Minibinder design review: the MazG-like domain target

The target is an NTP pyrophosphohydrolase MazG-like domain-containing protein from the Stenosarchaea group.

Target sequence: MDEQRTVAAFVDDHDLDAPPEYRLLDVVSELGEVAKDAAESTGYGAHPDRIAVSDDELGDALFALFALADSLDVDAGEALDESLAKYEERIEASGAPDSGED

Starting minibinder sequence: SVREEVAELRRRILESDDPTMKTLFMFMILRDFAKEFKRKAKSREEAREALPDLLELARAFIEYMETGDSRKMREVIDRILRRLQ

Here is the predicted structure of the unmutated complex.
Amino acid sequence: MDEQRTVAAFVDDHDLDAPPEYRLLDVVSELGEVAKDAAESTGYGAHPDRIAVSDDELGDALFALFALADSLDVDAGEALDESLAKYEERIEASGAPDSGED
Amino acid sequence: SVREEVAELRRRILESDDPTMKTLFMFMILRDFAKEFKRKAKSREEAREALPDLLELARAFIEYMETGDSRKMREVIDRILRRLQ
């Protein structure tokens, strides 16, 4: 995936290599930042229709996922394609992407 | 401090009637712990050792959401906070 290769090059260029365990902690952290934006933008539930997540936090979450994929030698584009094919099969069988249909 | 923020988030989880807000606060606690584990880890092995704690906490959150029983969630949070001292 081109975005993953861009992240890998950035990591190499700036000596930001880290083992997968650190990348996993980063993924957890960045998803929590997304959750924080959602909580704050809604006034902690007072205005649920105002839910928003900043572009910065979405970008950080994407960076963390691509860096994790790279550290595991996983092609994220291929992984996504496999998931989409799986969801397509489930939708055709049951109308839902996450059904228990085999 | 992380201890004070986690205590506040736990309070918000217990007081909220909104499952979506509970879930967001739970992710924020996971975030706080992941940041502290990363900051304190001096090796790949220490970073790896943090992952079971985060998993146990995630399971405790799910148990609370399914049953309403917060005892395991509180116990796991307190154990992780003691480990991070």
């Amino acid at each position: 995936m081109d975005e993953q290769r861009t992240v890998a090059a950035f990591v190499d260029d700036h000596d930001l290599d880290a083992p997968p365990e650190y990348r996993l902690l980063d993924v957890v952290s960045e998803l929590g930042e997304v959750a924080k934006d959602a909580a704050e933008s809604t006034g902690y539930g007072a205005h649920p229709d105002r839910i928003a997540v900043s572009d910065d936090e979405l970008g950080d979450a994407l960076f963390a996922l691509f860096a994790l994929a790279d550290s595991l030698d996983v092609d994220a584009g291929e992984a996504l394609d496999e998931s989409l094919a799986k969801y397509e099969e489930r939708i055709e069988a049951s109308g839902a992407p996450d059904s228990g249909e085999d | 401090s992380v201890r004070e923020e986690v205590a506040e988030l736990r309070r918000r989880i217990l007081e909220s009637d909104d499952p979506t807000m509970k879930t967001l606060f739970m992710f924020m606690i996971l975030r706080d712990f992941a940041k502290e584990f990363k900051r304190k880890a001096k090796s790949r092995e220490e970073a790896r050792e943090a992952l079971p704690d985060l998993l146990e906490l995630a399971r405790a959150f799910i148990e609370y959401m399914e049953t309403g029983d917060s005892r395991k969630m509180r116990e796991v949070i307190d154990r992780i906070l003691r480990r991070l001292q």

All structures and binding effects described here are computed, and only experiments could confirm them.

The first trial makes Leu54Gln in the starting design, which serves as the initial reference. Leu54, in the binder's third helix, only grazes target Leu25. The variant is predicted to bind worse and is dropped. It cannot be placed reliably on the target, so its contacts are unknown, but a polar amide may be a poor neighbor for that leucine.

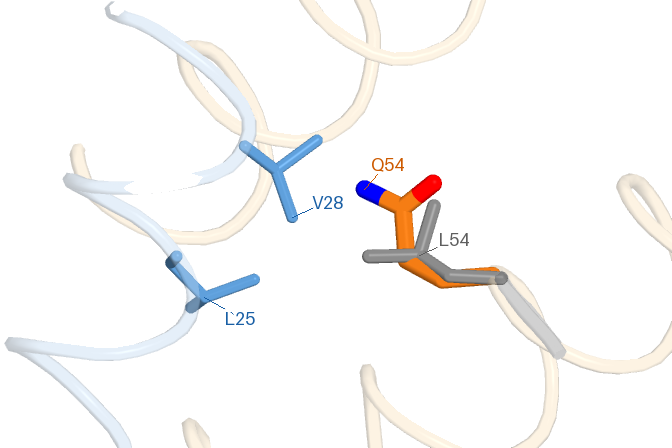
Leu54Gln is shown near target Leu25 and Val28, with the old side chain gray, the new one orange and target residues blue. Here and below, any dashes link polar atoms that lie close in one sampled model; the text follows the consensus of the predictions, so the two can differ.

Phe25His changes a ring in the binder's second helix that rests against target Tyr44. The modelled interface deteriorates, and Phe25 stays. Histidine still reaches Tyr44, but binder Met28 loses contact with target Ala35. The smaller, more polar ring probably supports this hydrophobic patch less well.

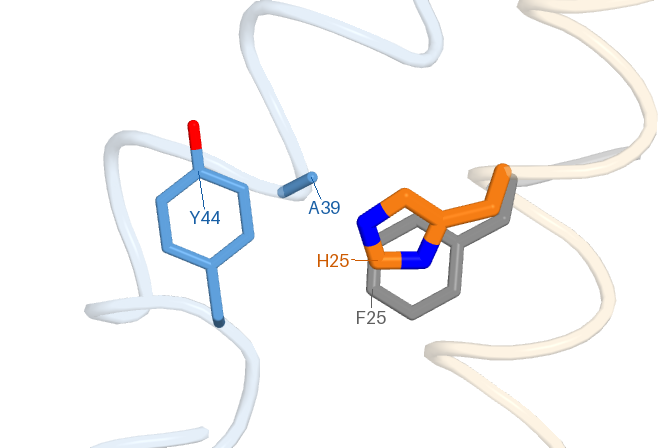
Phe25His is shown with target Ala39 and Tyr44.

Glu75Arg reverses a charge in the binder's fourth helix, at a position with no stable target contact. Predicted binding is essentially unchanged, so the reference stands. The arginine does not engage the target either, which probably explains the indifference.

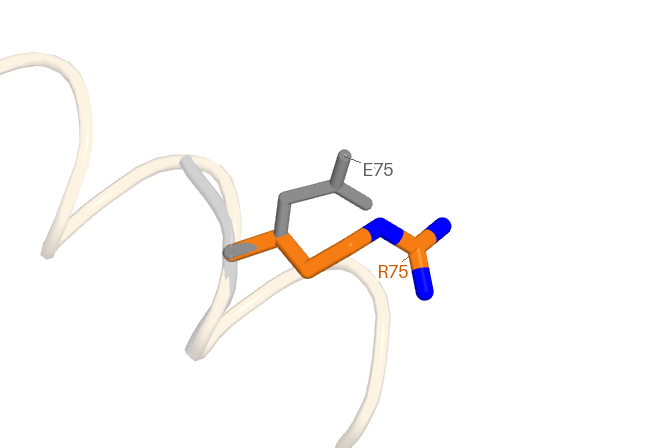
Glu75Arg is shown with no target residue close enough to draw.

Phe37Val shrinks a second-helix residue that just brushes target Leu25. The modelled interface holds about level, and the mutation is not adopted. Valine packs against Leu25, but binder Lys38, Ala41 and Ala47 lose their contacts with target Leu25, Tyr22 and Glu21, respectively. The local gain and nearby losses may cancel.

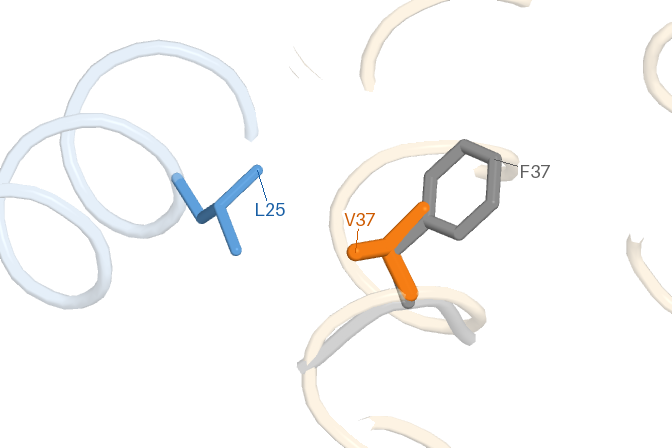
Phe37Val is shown beside target Leu25.

Leu24Phe + Ala34Gln enlarges two side chains on the binder's second helix. Leu24 lies against target Ala35, Ala38 and Ala39, while Ala34 lies against target Leu25 and Val28. The pair is expected to reduce affinity and is discarded. No dependable binding arrangement emerges. Either larger residue could crowd a close fit, but their effects cannot be separated.

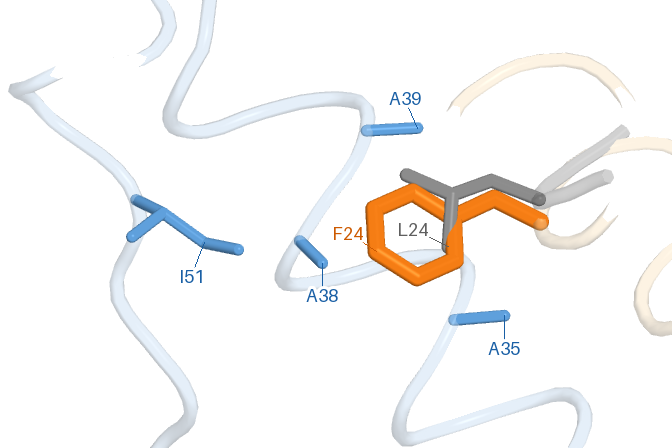
Leu24Phe is shown with target Ala35, Ala38, Ala39 and Ile51.

Ser43Asp alters the loop between the binder's second and third helices, where the backbone of Ser43 hydrogen-bonds to target Tyr22. This design is predicted to bind worse, and serine is retained. The hydrogen bond survives, so the contacts do not explain the decline. An added negative charge may be unwelcome in the region of target Glu21.

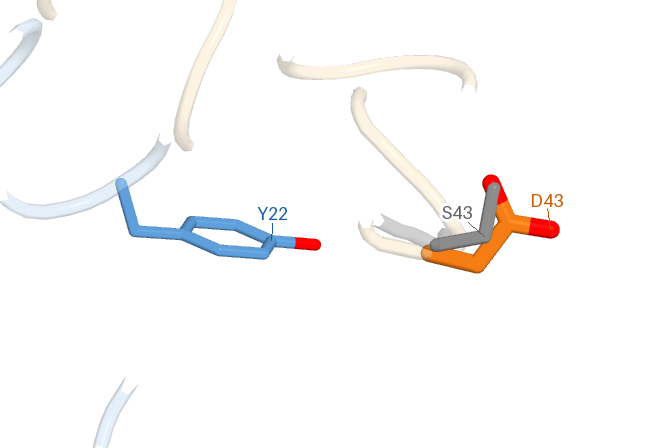
Ser43Asp is shown beside target Tyr22.

Ile62Asn puts a polar residue at a third-helix position that has no lasting contact with the target. The modelled interface improves, and this design becomes the reference. Asn62 also stays clear of the target. Any benefit is presumably indirect, perhaps through the way the binder's helices sit together.

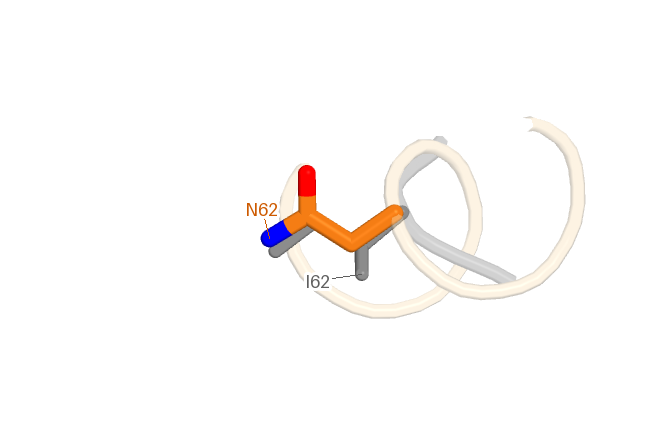
Ile62Asn is shown with no target residue within drawing range.

Ala34Tyr replaces the binder methyl group that meets target Leu25 and Val28 with a large ring. The mutation is expected to reduce affinity sharply and is rejected. Tyrosine touches target Leu25, Asp26 and Ser29 and hydrogen-bonds to Asp26, and binder Leu30, Leu51 and Leu54 gain contacts. However, binder Leu24, Phe27 and Lys38 lose their packing against target Ala38, Ala35 and Asp26, respectively. The ring probably shifts the whole helix, at a cost that a new hydrogen bond cannot repay.

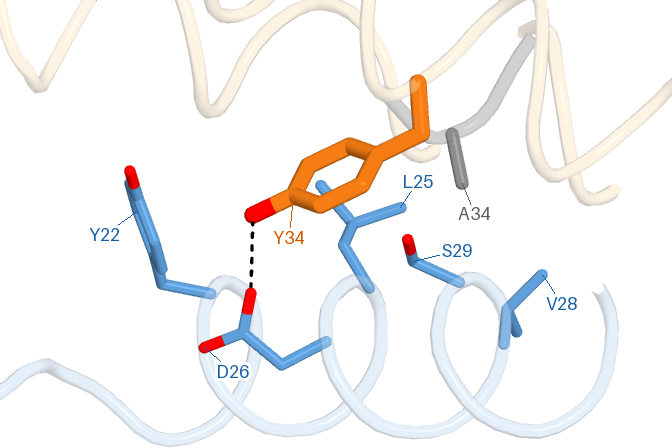
Ala34Tyr is shown among target Tyr22, Leu25, Asp26, Val28 and Ser29.

Ser43Trp + Arg48Lys changes the binder loop residue whose backbone bonds to target Tyr22, along with a third-helix arginine that forms a salt bridge with target Glu21. The modelled interface deteriorates, and neither mutation is kept. Trp43 makes no persistent contact, and Lys48 touches Glu21 without the salt bridge. Binder Arg44 trades packing on Glu21 for target Ala18 and Tyr22, while binder Lys38 and Ala41 lose contacts and Ala50 gains one. Disrupting the polar anchors at this end is a plausible cause, though either mutation could be responsible.

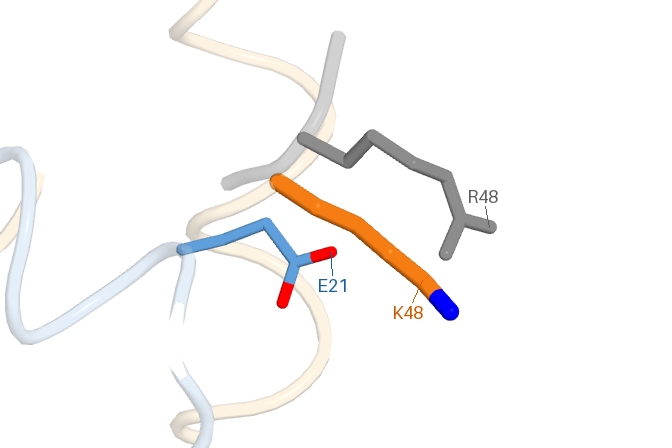
Arg48Lys is shown beside target Glu21.

Arg31Leu + Ala41Arg removes one binder arginine and introduces another. Arg31, in the second helix, lies along target Ser29, Gly32 and Glu33, forming a salt bridge with Glu33 while close to the like-charged target Lys36. Ala41, in the loop, sits against target Tyr22. The design is predicted to bind much worse and is set aside. Without a reliable docked structure, a lost charge at 31 and crowding at 41 both remain possible explanations.

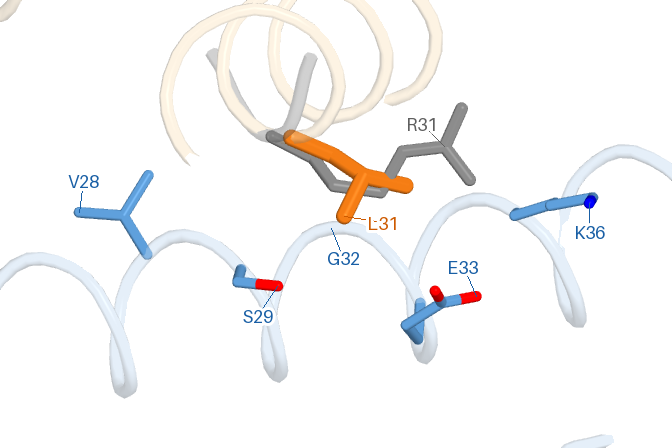
Arg31Leu is shown with target Val28, Ser29, Gly32, Glu33 and Lys36.

Glu75Arg is tried again, now alongside Asn62, with the binder's glutamate still out of contact with the target. No appreciable change in affinity is expected, and the reference keeps Glu75. As before, the arginine finds no partner across the interface.

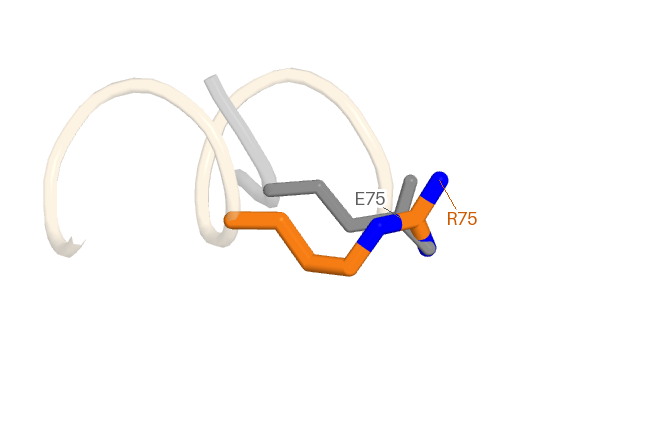
Glu75Arg is shown without any nearby target residue.

Arg31Lys keeps the positive charge of the binder residue that lies along target Ser29, Gly32 and Glu33 and pairs with Glu33. The variant is predicted to bind about as well as the reference, which is left in place. Lysine preserves the packing but loses both the salt bridge and the close approach to target Lys36, while binder Lys35 picks up target Ser29. This particular salt bridge therefore looks dispensable, perhaps because relief from repulsion offsets its loss.

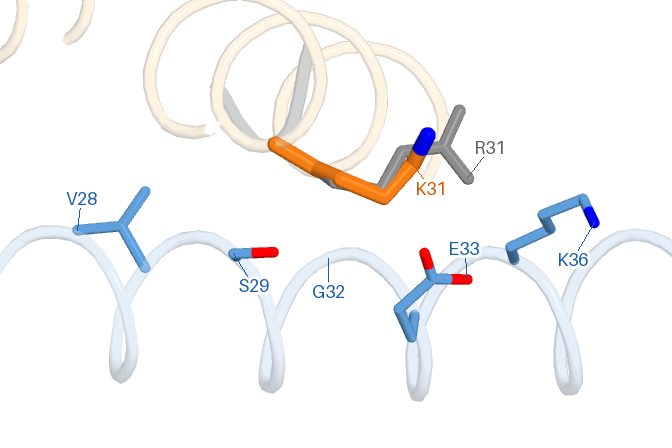
Arg31Lys is shown with target Val28, Ser29, Gly32, Glu33 and Lys36.

Leu30Glu + Ala47Arg introduces two charges into the binder. Leu30, in the second helix, lightly touches target Val28, and Ala47, in the third, nestles against target Glu21 and Tyr22. The modelled interface deteriorates markedly, so the pair is abandoned. Glu30 still only skims Val28, while Arg47 contacts Tyr22 and Leu25 and forms no salt bridge with Glu21. Binder Ala41 and Ser43 both lose their hold on Tyr22. The long arginine may push the loop away, although a charge beside Val28 could also be costly.

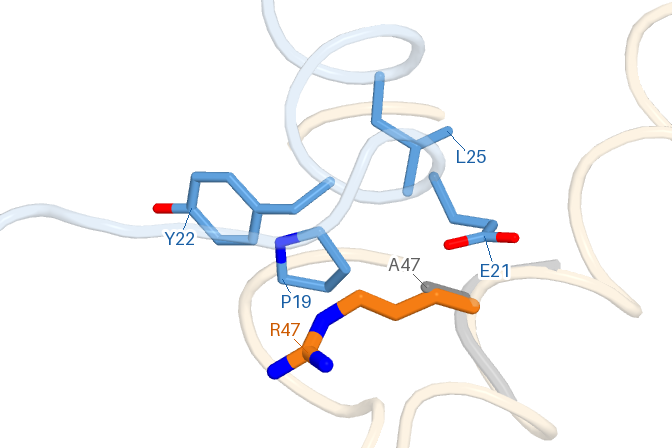
Ala47Arg is shown with target Pro19, Glu21, Tyr22 and Leu25.

Leu24Ala + Ala41Val trims the binder leucine that covers target Ala35 and Ala38, and enlarges the loop alanine next to target Tyr22. Together they are expected to reduce affinity, and the reference is unchanged. Ala24 makes only faint contact with target Ala35 and Ala39, and Val41 has no stable contact, although binder Leu51 gains one with target Glu21. Packing thins at both ends of the interface, so either mutation may contribute.

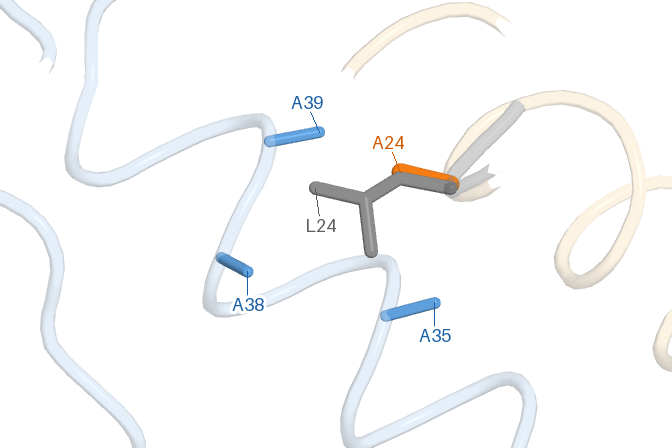
Leu24Ala is shown facing target Ala35, Ala38 and Ala39.

Leu55Ala + Arg59Asp changes two residues of the binder's third helix, neither in regular contact with the target. The design is predicted to bind better and takes over as the reference. The new residues make no stable target contacts either, leaving the gain unexplained. Altered packing or charge balance within the binder is possible, and neither mutation can be credited alone.

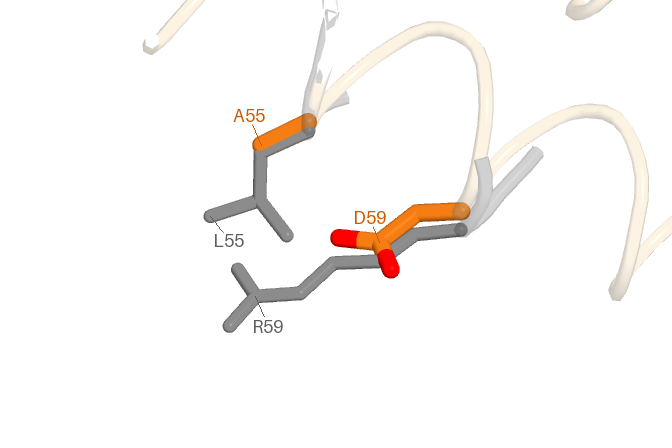
Leu55Ala + Arg59Asp is shown with no target residue near enough to draw.

Val2Leu lengthens a side chain at the start of the binder's first helix, where valine does not engage the target. The modelled interface is about as good as before, and Val2 is kept. Leucine likewise makes no contact. Binder Phe27 loses its contact with target Leu31, apparently at little cost.

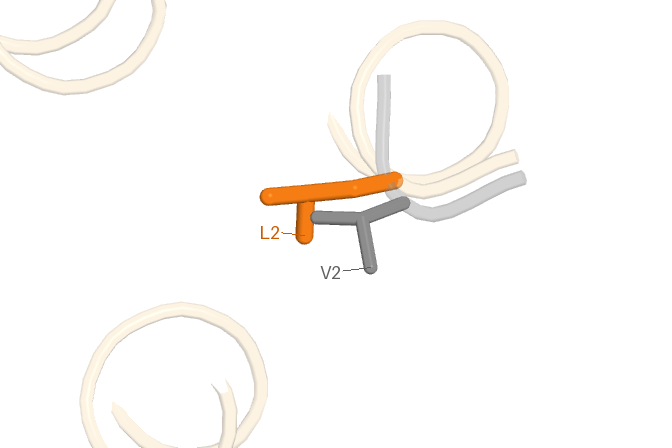
Val2Leu is shown with no target residue in range.

Arg31Met + Ala41Phe places hydrophobic residues where the binder's arginine pairs with target Glu33 and its alanine meets target Tyr22. A large drop in affinity is expected, and the pair is not carried forward. Methionine keeps the packing along target Ser29, Gly32 and Glu33 but cannot form a salt bridge, and Phe41 does not settle against the target. Binder Leu24 and Arg48 also lose packing on target Ala39 and Glu21. Since Lys31 is tolerated without the salt bridge, the likelier causes are the missing positive charge, the bulk at 41, or both.

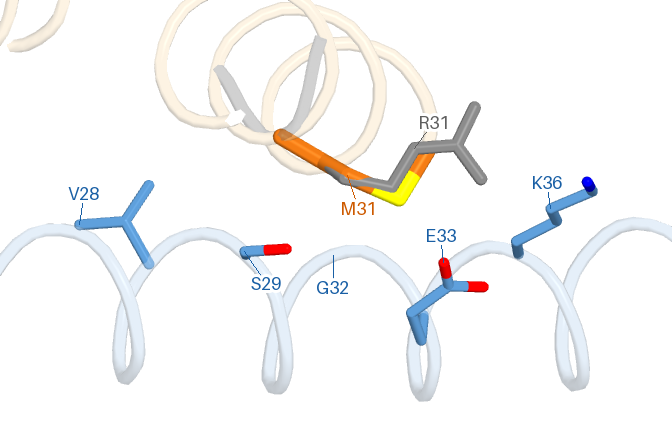
Arg31Met is shown with target Val28, Ser29, Gly32, Glu33 and Lys36.

Pro52Asp + Glu75Arg changes the binder's third and fourth helices at positions without stable target contacts. The modelled interface improves, and both mutations enter the reference. Neither new residue engages the target, but binder Phe37 now packs against target Leu25, and the backbone of binder Ala41 hydrogen-bonds to target Tyr22. Removing a proline may let the third helix adjust and seat the nearby loop better. The neutral results for Glu75Arg alone point toward Pro52Asp, although those come from earlier references and Pro52Asp is never tested by itself.

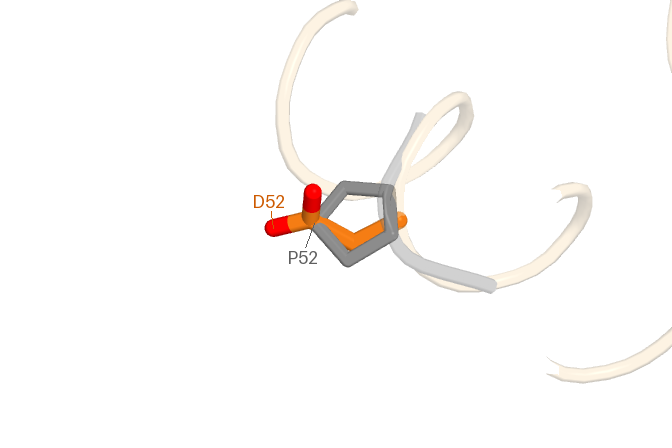
Pro52Asp is shown with no target residue close enough to include.

The best design overall carries Pro52Asp + Leu55Ala + Arg59Asp + Ile62Asn + Glu75Arg. It is predicted to bind far better than the starting design, and its interface is modelled with confidence.

Final sequence: SVREEVAELRRRILESDDPTMKTLFMFMILRDFAKEFKRKAKSREEAREALDDLAELADAFNEYMETGDSRKMRRVIDRILRRLQ

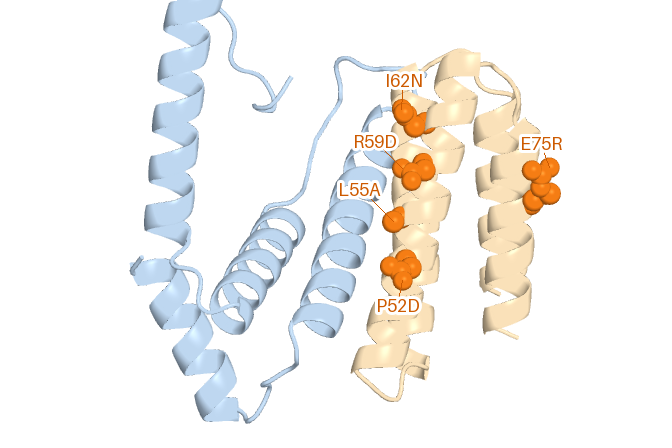
The final complex shows the target in pale blue and the binder in pale orange, with side chains that differ from the start as orange spheres.

For this target, the predictions favor keeping the contact face of the binder's second helix, the following loop and the start of the third helix. At one end, hydrophobic binder Met21, Leu24, Phe25 and Phe27 cover target Ala35, Ala38, Ala39 and Tyr44, with phenylalanine preferred over histidine at 25. In the middle, binder Ala34, Phe37, Leu51 and Leu54 meet the patch around target Leu25 and Val28. Position 34 appears to need a small side chain and 54 a nonpolar one, while 37 tolerates valine.

The favored design meets the target's acids with positive side chains: binder Arg31 and Lys35 at Glu33, Lys38 at Asp26, and Arg44 and Arg48 at Glu21. Lysine serves about as well as arginine at 31. Around target Tyr22, the models favor small residues, with binder Ala41 and Ser43 making backbone hydrogen bonds and Ala47 packing closely. Avoid aspartate at 43, and be wary of bulk at 41, 43 or 47 and of removing the charge at 31, though that evidence comes from paired mutations. Every predicted gain comes from changes outside the direct contacts, mostly in the third helix, which makes those supporting positions the most promising place to vary the binder.